The target is an HTH arsR-type domain-containing protein.

Target sequence: MTTATQPSKAASDDACCSTASEGGLSEEAAEQVASLLKALADPVRLRLYSAIAARGEEVCVCDIPDVGVAQPTVSHHLRKLRDAGLVDCERRGTWVYYWAVPEALNAARDFMSGNAPGA

Starting binder: GYVYLSATVELDEQYKAIIFLFENEETGETVKVGFVYDINEVDENGIAEIDFWAEIDGKNPYSPSIKATVEEVEKMTAEELFDAFEEYMAQ

Computed backbone of the complex, before any changes:
Amino acid sequence: MTTATQPSKAASDDACCSTASEGGLSEEAAEQVASLLKALADPVRLRLYSAIAARGEEVCVCDIPDVGVAQPTVSHHLRKLRDAGLVDCERRGTWVYYWAVPEALNAARDFMSGNAPGA
Amino acid sequence: GYVYLSATVELDEQYKAIIFLFENEETGETVKVGFVYDINEVDENGIAEIDFWAEIDGKNPYSPSIKATVEEVEKMTAEELFDAFEEYMAQ
Repeated sequence: MTTATQPSKAASDDACCSTASEGGLSEEAAEQVASLLKALADPVRLRLYSAIAARGEEVCVCDIPDVGVAQPTVSHHLRKLRDAGLVDCERRGTWVYYWAVPEALNAARDFMSGNAPGA
Repeated sequence: GYVYLSATVELDEQYKAIIFLFENEETGETVKVGFVYDINEVDENGIAEIDFWAEIDGKNPYSPSIKATVEEVEKMTAEELFDAFEEYMAQ
């Protein structure tokens, strides 16, 4: 009767950490959160993302506010946001429409909130 | 038809863009076609992610990207790039 030890039981209610470790994010979770943070770690991308998300609806690329960079650079930044899953787009005829992906930031938001004192 | 008017190079600390301007002689419609890449993300083989884009009368319809050598893309003529854009738009 000596099998009382289990190496890991951290699977329940565990959106983030195992119960066997209190030391931080798993490698997988760290990669996910880092990817989201890298996509937003640029002032131009932050402004573009916030403008799209603030619309609450689809926005034509032609109506995205001027953020002080040349149009080819805007296209590059929108691709970076799309590659990270923060926005999505669809070509409709000659125009492309963008929208913020709901809940795409949840992993990063939960990480930053989980480090705050006193829940 | 469209007549090629000019080329512009935009370069800063991070990005290089090359922009070709065309104008339709009959309608006055302008088209800009071009590409951009991050000069700090060109790899040791000269390959970067190249973002193509276009504007029709100031409106930007789409920007596909490819991985290619910067040298090969920078050798494209204005007419080659315009033809590629028209082919893309016809899809």

All structures and effects on binding described here are computed predictions, not measurements.

## Round 1

Problem: Is binding to the target enhanced by the binder's D51W/Y62A variant?

Solution: No, it is predicted to diminish. Binder D51 hydrogen-bonds to target H76 and forms a salt bridge with target R79, while binder Y62 has no steady partner. The variant cannot be placed confidently, plausibly because a bulky, neutral ring replaces a well-paired acid.

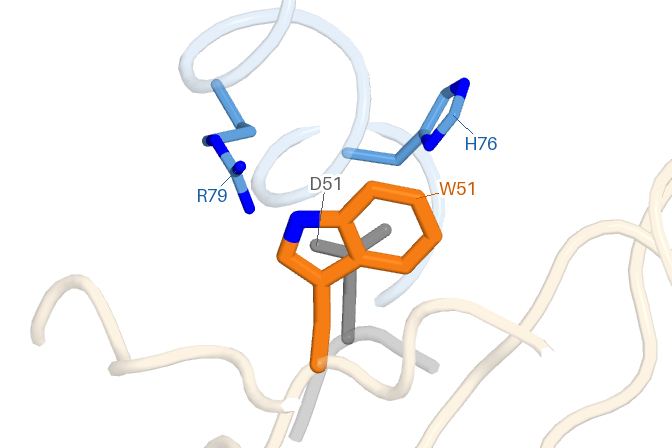
D51W beside target H76 and R79, with the old side chain gray, the new one orange and target residues blue. Only one of the repeated predictions is pictured each time, with dashes for its possible hydrogen bonds; the text follows the consensus of the predictions, so the two can differ.

## Round 2

Problem: What is the expected effect of E10N/E55G on binding?

Solution: Essentially none, so the starting design stays. Binder E10 grazes target A70, and binder E55 rests against target Q71. Both contacts vanish while binder W53 gains one with target S75, suggesting that neither glutamate is essential.

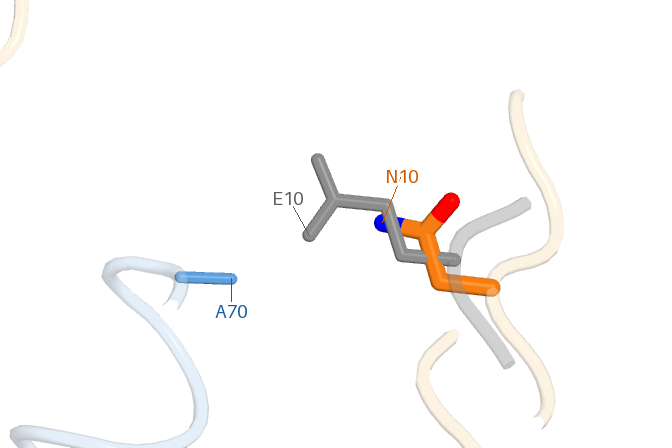
E10N beside target A70.

## Round 3

Problem: Is E49R/D51A/K59A worth making?

Solution: Probably not; binding is predicted to fall. Binder E49 and D51 both pair with target R79, and binder K59 lies against target C62 and W95. No reliable complex emerges. Removing both acids and setting a positive charge beside an arginine is a likely cause.

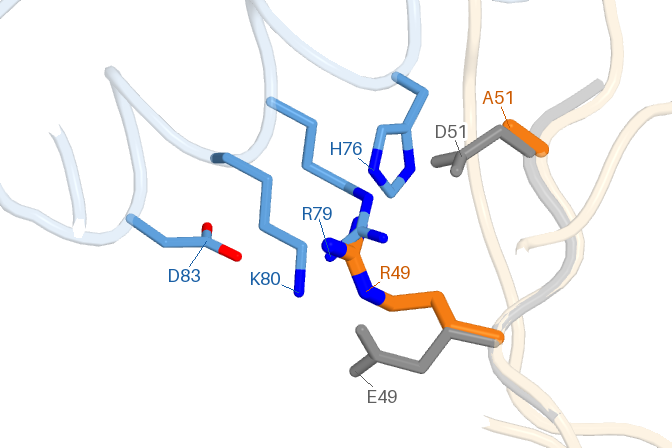
D51A and E49R, laid onto the earlier design's pose, near target H76, R79, K80 and D83.

## Round 4

Problem: Does Y15E/A17E/K59A enhance binding?

Solution: No, predicted binding weakens. Binder Y15 lies against target T73, H76 and H77, hydrogen-bonding to H76, and binder A17 touches target P72. The variant's placement is uncertain. Glutamates may suit these packing sites poorly, though the lost lysine could also matter.

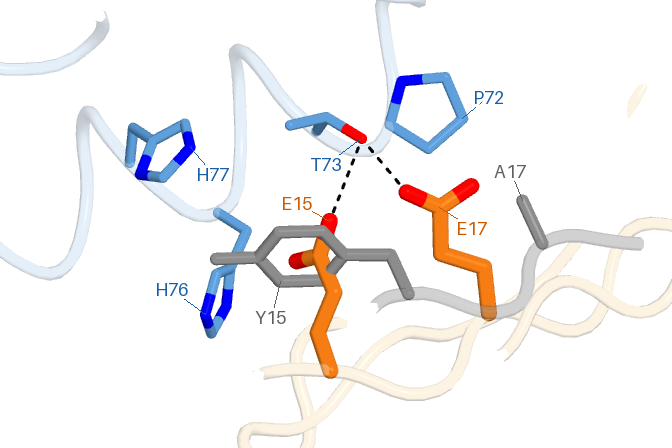
Y15E and A17E near target P72, T73, H76 and H77.

## Round 5

Problem: In brief, what should Y15Q/S65R/M89S do to binding?

Solution: It is expected to diminish it. The swaps remove the binder's Y15 ring, shorten its M89 where that meets target T94, and put a positive charge near target R79. Any could hurt, and there is no trustworthy bound structure to distinguish them.

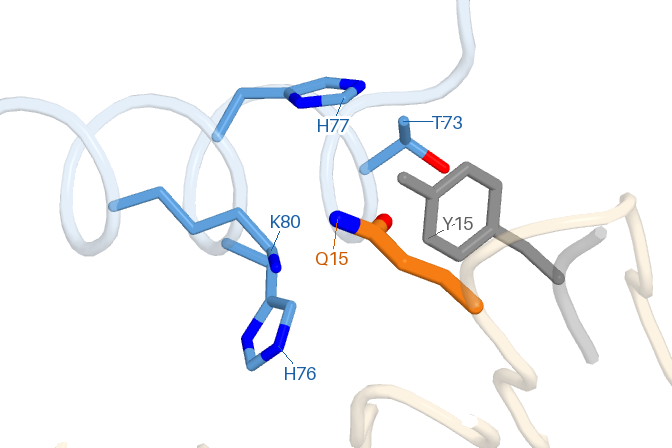
Y15Q near target T73, H76, H77 and K80.

## Round 6

Problem: Suppose we try E10Q/F52W/P61S. Is it worth it?

Solution: Probably, yes. A gain is predicted, making this the best design so far. Binder S61 hydrogen-bonds to the backbone of target T94, where proline, which has no donor, only packed. The backbone of binder W52 bonds to target S75, while binder Q10 stays peripheral. Binder N60 also takes over from E55 at target Q71, adding a hydrogen bond. These new bonds may share the credit.

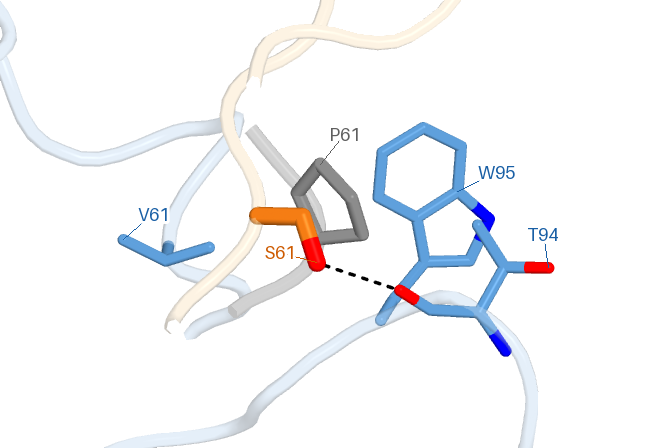
P61S near target V61, T94 and W95.

## Round 7

Problem: Is binding enhanced by I56N/N60S/M89V?

Solution: No, it is predicted to drop sharply, with no dependable placement. Serine may be too short to keep binder N60's bond to target Q71. The other swaps could disturb packing around target T94 and W95.

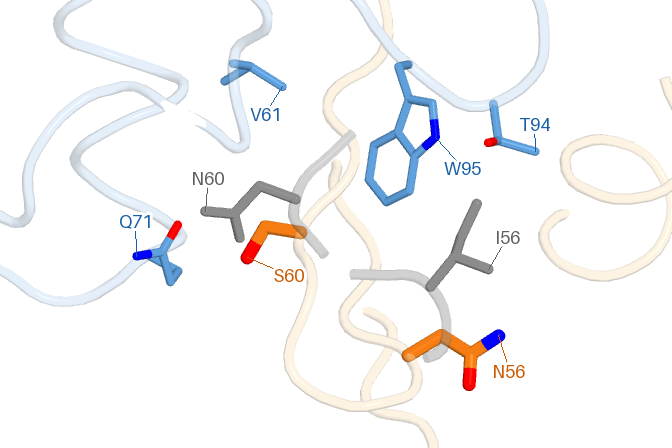
N60S and I56N near target V61, Q71, T94 and W95.

## Round 8

Problem: What effect should we expect from A17I/K59R?

Solution: Enhanced binding is predicted, and both swaps carry forward. Binder residue 17 still meets target P72, and binder residue 59 still meets target C62 and W95, though binder Y15 loses target H77. The larger side chains may cover the same surfaces more fully.

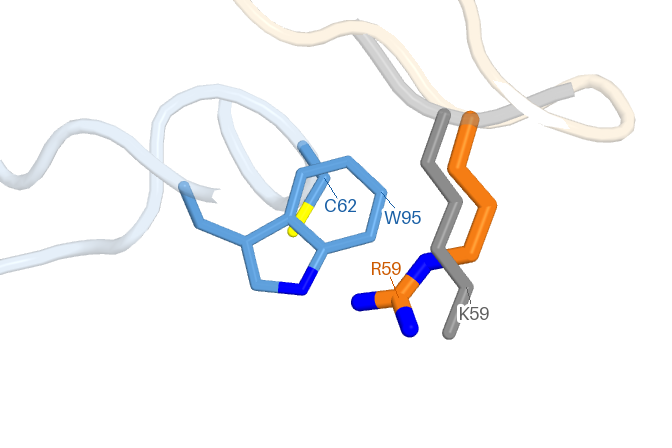
K59R beside target C62 and W95.

## Round 9

Problem: Would Y62Q/S63M be worthwhile?

Solution: Probably, yes; predicted binding rises, and both are kept. By now binder Y62 contacts target V61, V74 and S75 and hydrogen-bonds to target Q71. Glutamine instead bonds to target S75 and Y98 and rests against target V96 and Y98. Its flexible amide may fit this partly polar patch better. Binder M63 makes no lasting contact, but its effect is not separated.

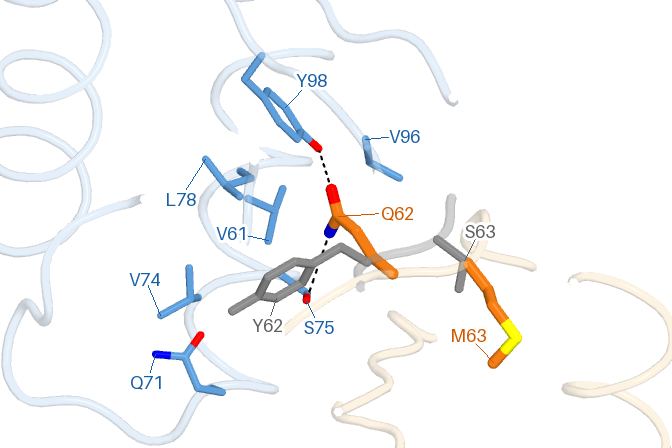
Y62Q and S63M near target V61, Q71, V74, S75, V96 and Y98.

## Round 10

Problem: Does E41A/R59Y/N60Q strengthen binding?

Solution: No, a large loss is predicted, and no convincing complex forms. The swaps remove the charges behind two salt bridges, binder E41 to target K80 and binder R59 to its newer partner, target D63. Lengthening binder N60 may also spoil its bond to target Q71.

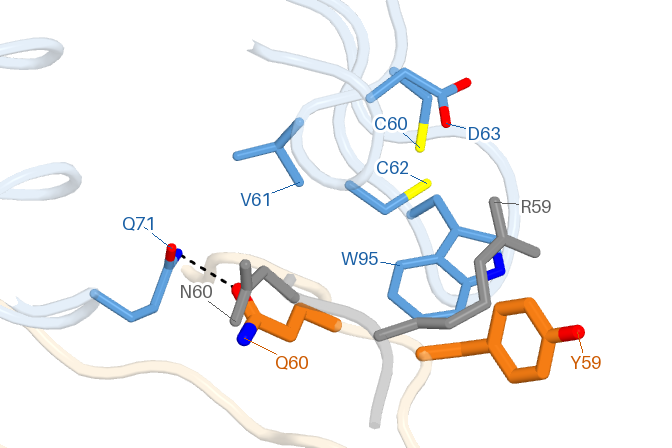
N60Q and R59Y near target V61, C62, D63, Q71 and W95.

## Round 11

Problem: What is the expected effect of F35Y/Y88W?

Solution: It is expected to enhance binding and becomes the best design so far. Binder W88 keeps tyrosine's packing and backbone hydrogen bond with target R91, perhaps offering the arginine a broader aromatic face. Binder Y35 now brushes target P72. Elsewhere, binder Y15 regains its bond to target H76, while binder M89 loses its backbone bond to target R91.

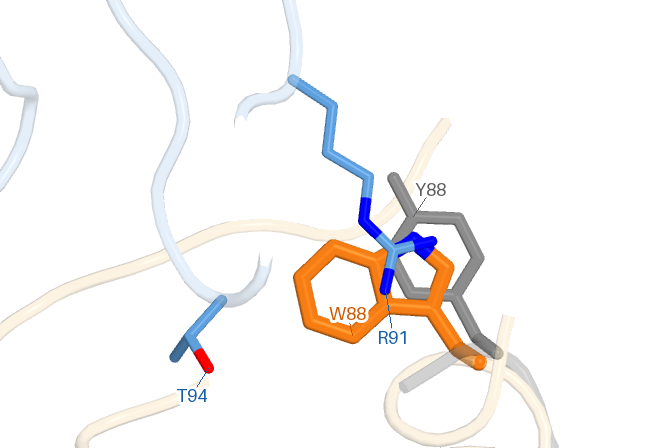
Y88W beside target R91 and T94.

## Round 12

Problem: Consider R59K/N60T. Is it worth it?

Solution: Probably not; binding is predicted to fall steeply. Binder K59 keeps target W95 but loses target C62 and the bridge to target D63. Binder T60 touches target V61 instead of Q71. A new contact between binder Q62 and target S75 apparently cannot compensate. Preserving charge and polarity need not preserve reach and shape.

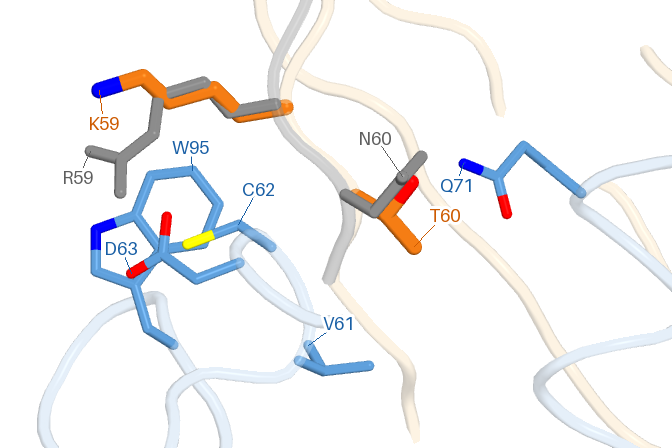
N60T and R59K near target V61, C62, D63, Q71 and W95.

## Round 13

Problem: Is binding enhanced by Y15N/D51S?

Solution: No, it is predicted to be greatly diminished, leaving the binder's position uncertain. Both original residues hydrogen-bond to target H76, so shrinking them together probably loosens that site while forfeiting the salt bridge to target R79.

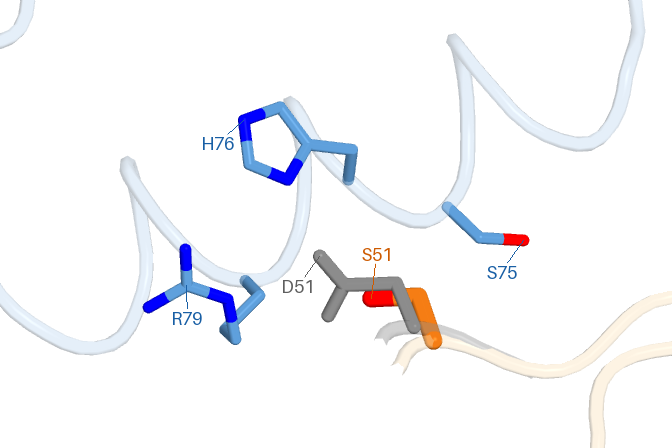
D51S near target S75, H76 and R79.

## Round 14

Problem: What should we expect from Y15N/E49D/D51S?

Solution: Much weaker predicted binding. Binder N15 only skims target T73 and H76, and binder S51 keeps target H76 but loses R79. New salt bridges, binder D49 to target R79 and binder D38 to target K80, do not rescue the design. Nearby charge seems a poor substitute for the original ring and acid.

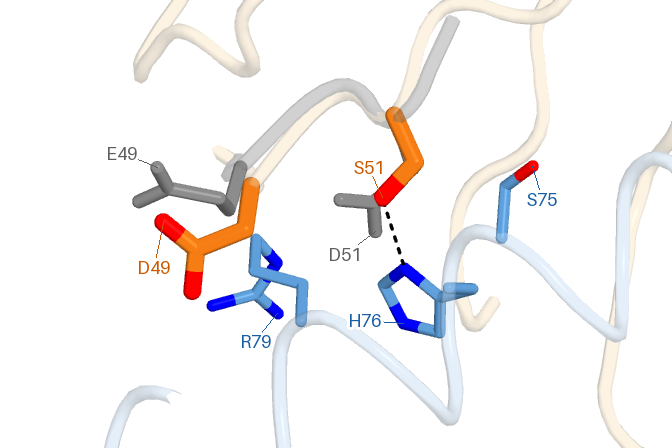
D51S and E49D near target S75, H76 and R79.

## Round 15

Problem: Is D51K/N60F worth a try?

Solution: Probably not; a steep fall is predicted, with no credible bound arrangement. Lysine would likely repel target R79, and phenylalanine puts a large nonpolar ring where a small amide meets target Q71.

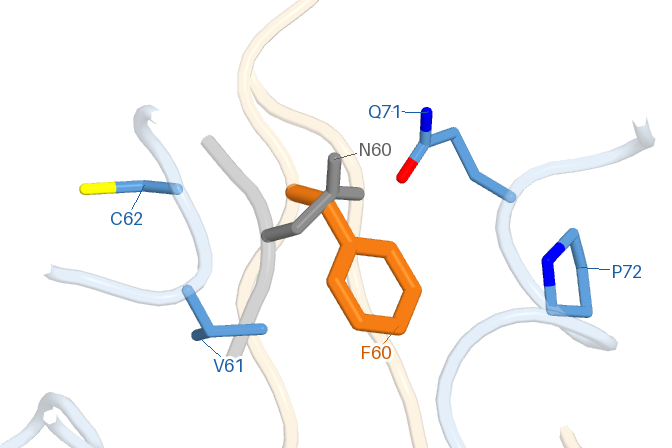
N60F near target V61, C62, Q71 and P72.

## Round 16

Problem: Does Y35W/E49W/D51N improve binding?

Solution: No, computed binding is far weaker. Binder W49 still touches target R79, and binder N51 hydrogen-bonds to it, but the salt bridge and the bond to target H76 disappear. Binder W35 loses a faint contact with target P72. Asparagine nearly matches aspartate in shape, which points to charge, though the tryptophans may contribute.

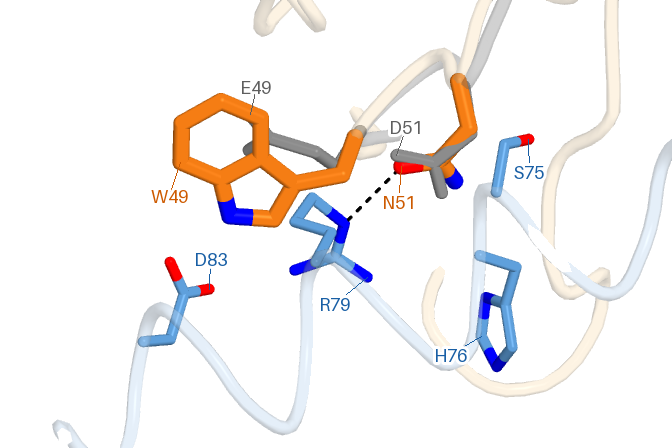
D51N and E49W near target S75, H76, R79 and D83.

## Round 17

Problem: How is Y15S/M89W expected to affect binding?

Solution: It is expected to diminish it greatly, and the variant cannot be positioned reliably. Serine probably cannot replace the ring against target T73 and H76, while tryptophan may crowd target T94 where flexible methionine fits.

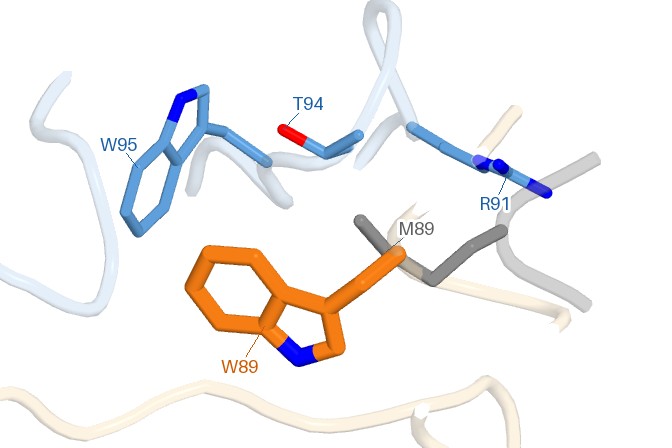
M89W near target R91, T94 and W95.

## Round 18

Problem: How about L21D/L81I/D83A for the binder?

Solution: Probably worthwhile: a gain is predicted, and the swaps are kept. None of these positions contacts the target steadily, before or after, so direct contacts do not explain it. Binder W52 regains its backbone bond to target S75, and binder Q62 settles against the same serine, hinting at an indirect adjustment.

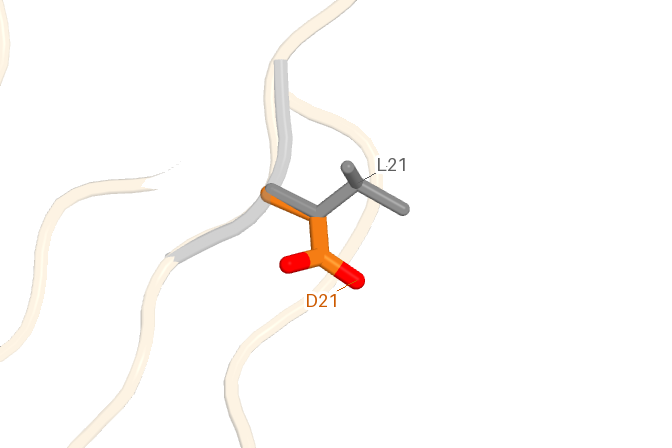
L21D, with no target residue close enough to be drawn.

## What this target wants

The best design overall comes from round 18 and is predicted to bind far better than the start, with a confidently modelled interface. It carries E10Q/A17I/L21D/F35Y/F52W/K59R/P61S/Y62Q/S63M/L81I/D83A/Y88W.

Final binder: GYVYLSATVQLDEQYKIIIFDFENEETGETVKVGYVYDINEVDENGIAEIDWWAEIDGRNSQMPSIKATVEEVEKMTAEEIFAAFEEWMAQ

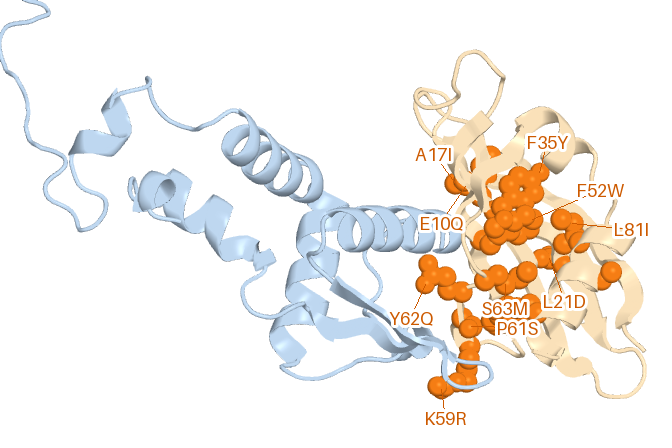
The final complex, with the target pale blue, the binder pale orange and side chains that differ from the start as orange spheres.

Along the target helix from Q71 to K80, the predictions favor a binder with tyrosine at 15 against target T73 and H76, and aspartate at 51 engaging target H76 and R79. Binder E41 and E49 add acids by target K80 and R79. Nonpolar binder I17, I19, V36 and W53 cover target P72, and the backbone of binder W52 bonds to target S75.

On the neighboring surface, they favor binder R59 reaching target C62 and W95, and the small amide of binder N60 beside target Q71, its backbone paired with target C62. Binder S61 and Q62 supply hydrogen bonds to target T94 and Y98, while aromatic W88 and flexible M89 of the binder lie against target R91 and T94.

The predictions disfavor shrinking binder Y15, neutralizing or reversing the charge of binder D51, and replacing binder N60 or M89. Every such variant fares worse, but swaps always come in groups, so each position's share remains an inference.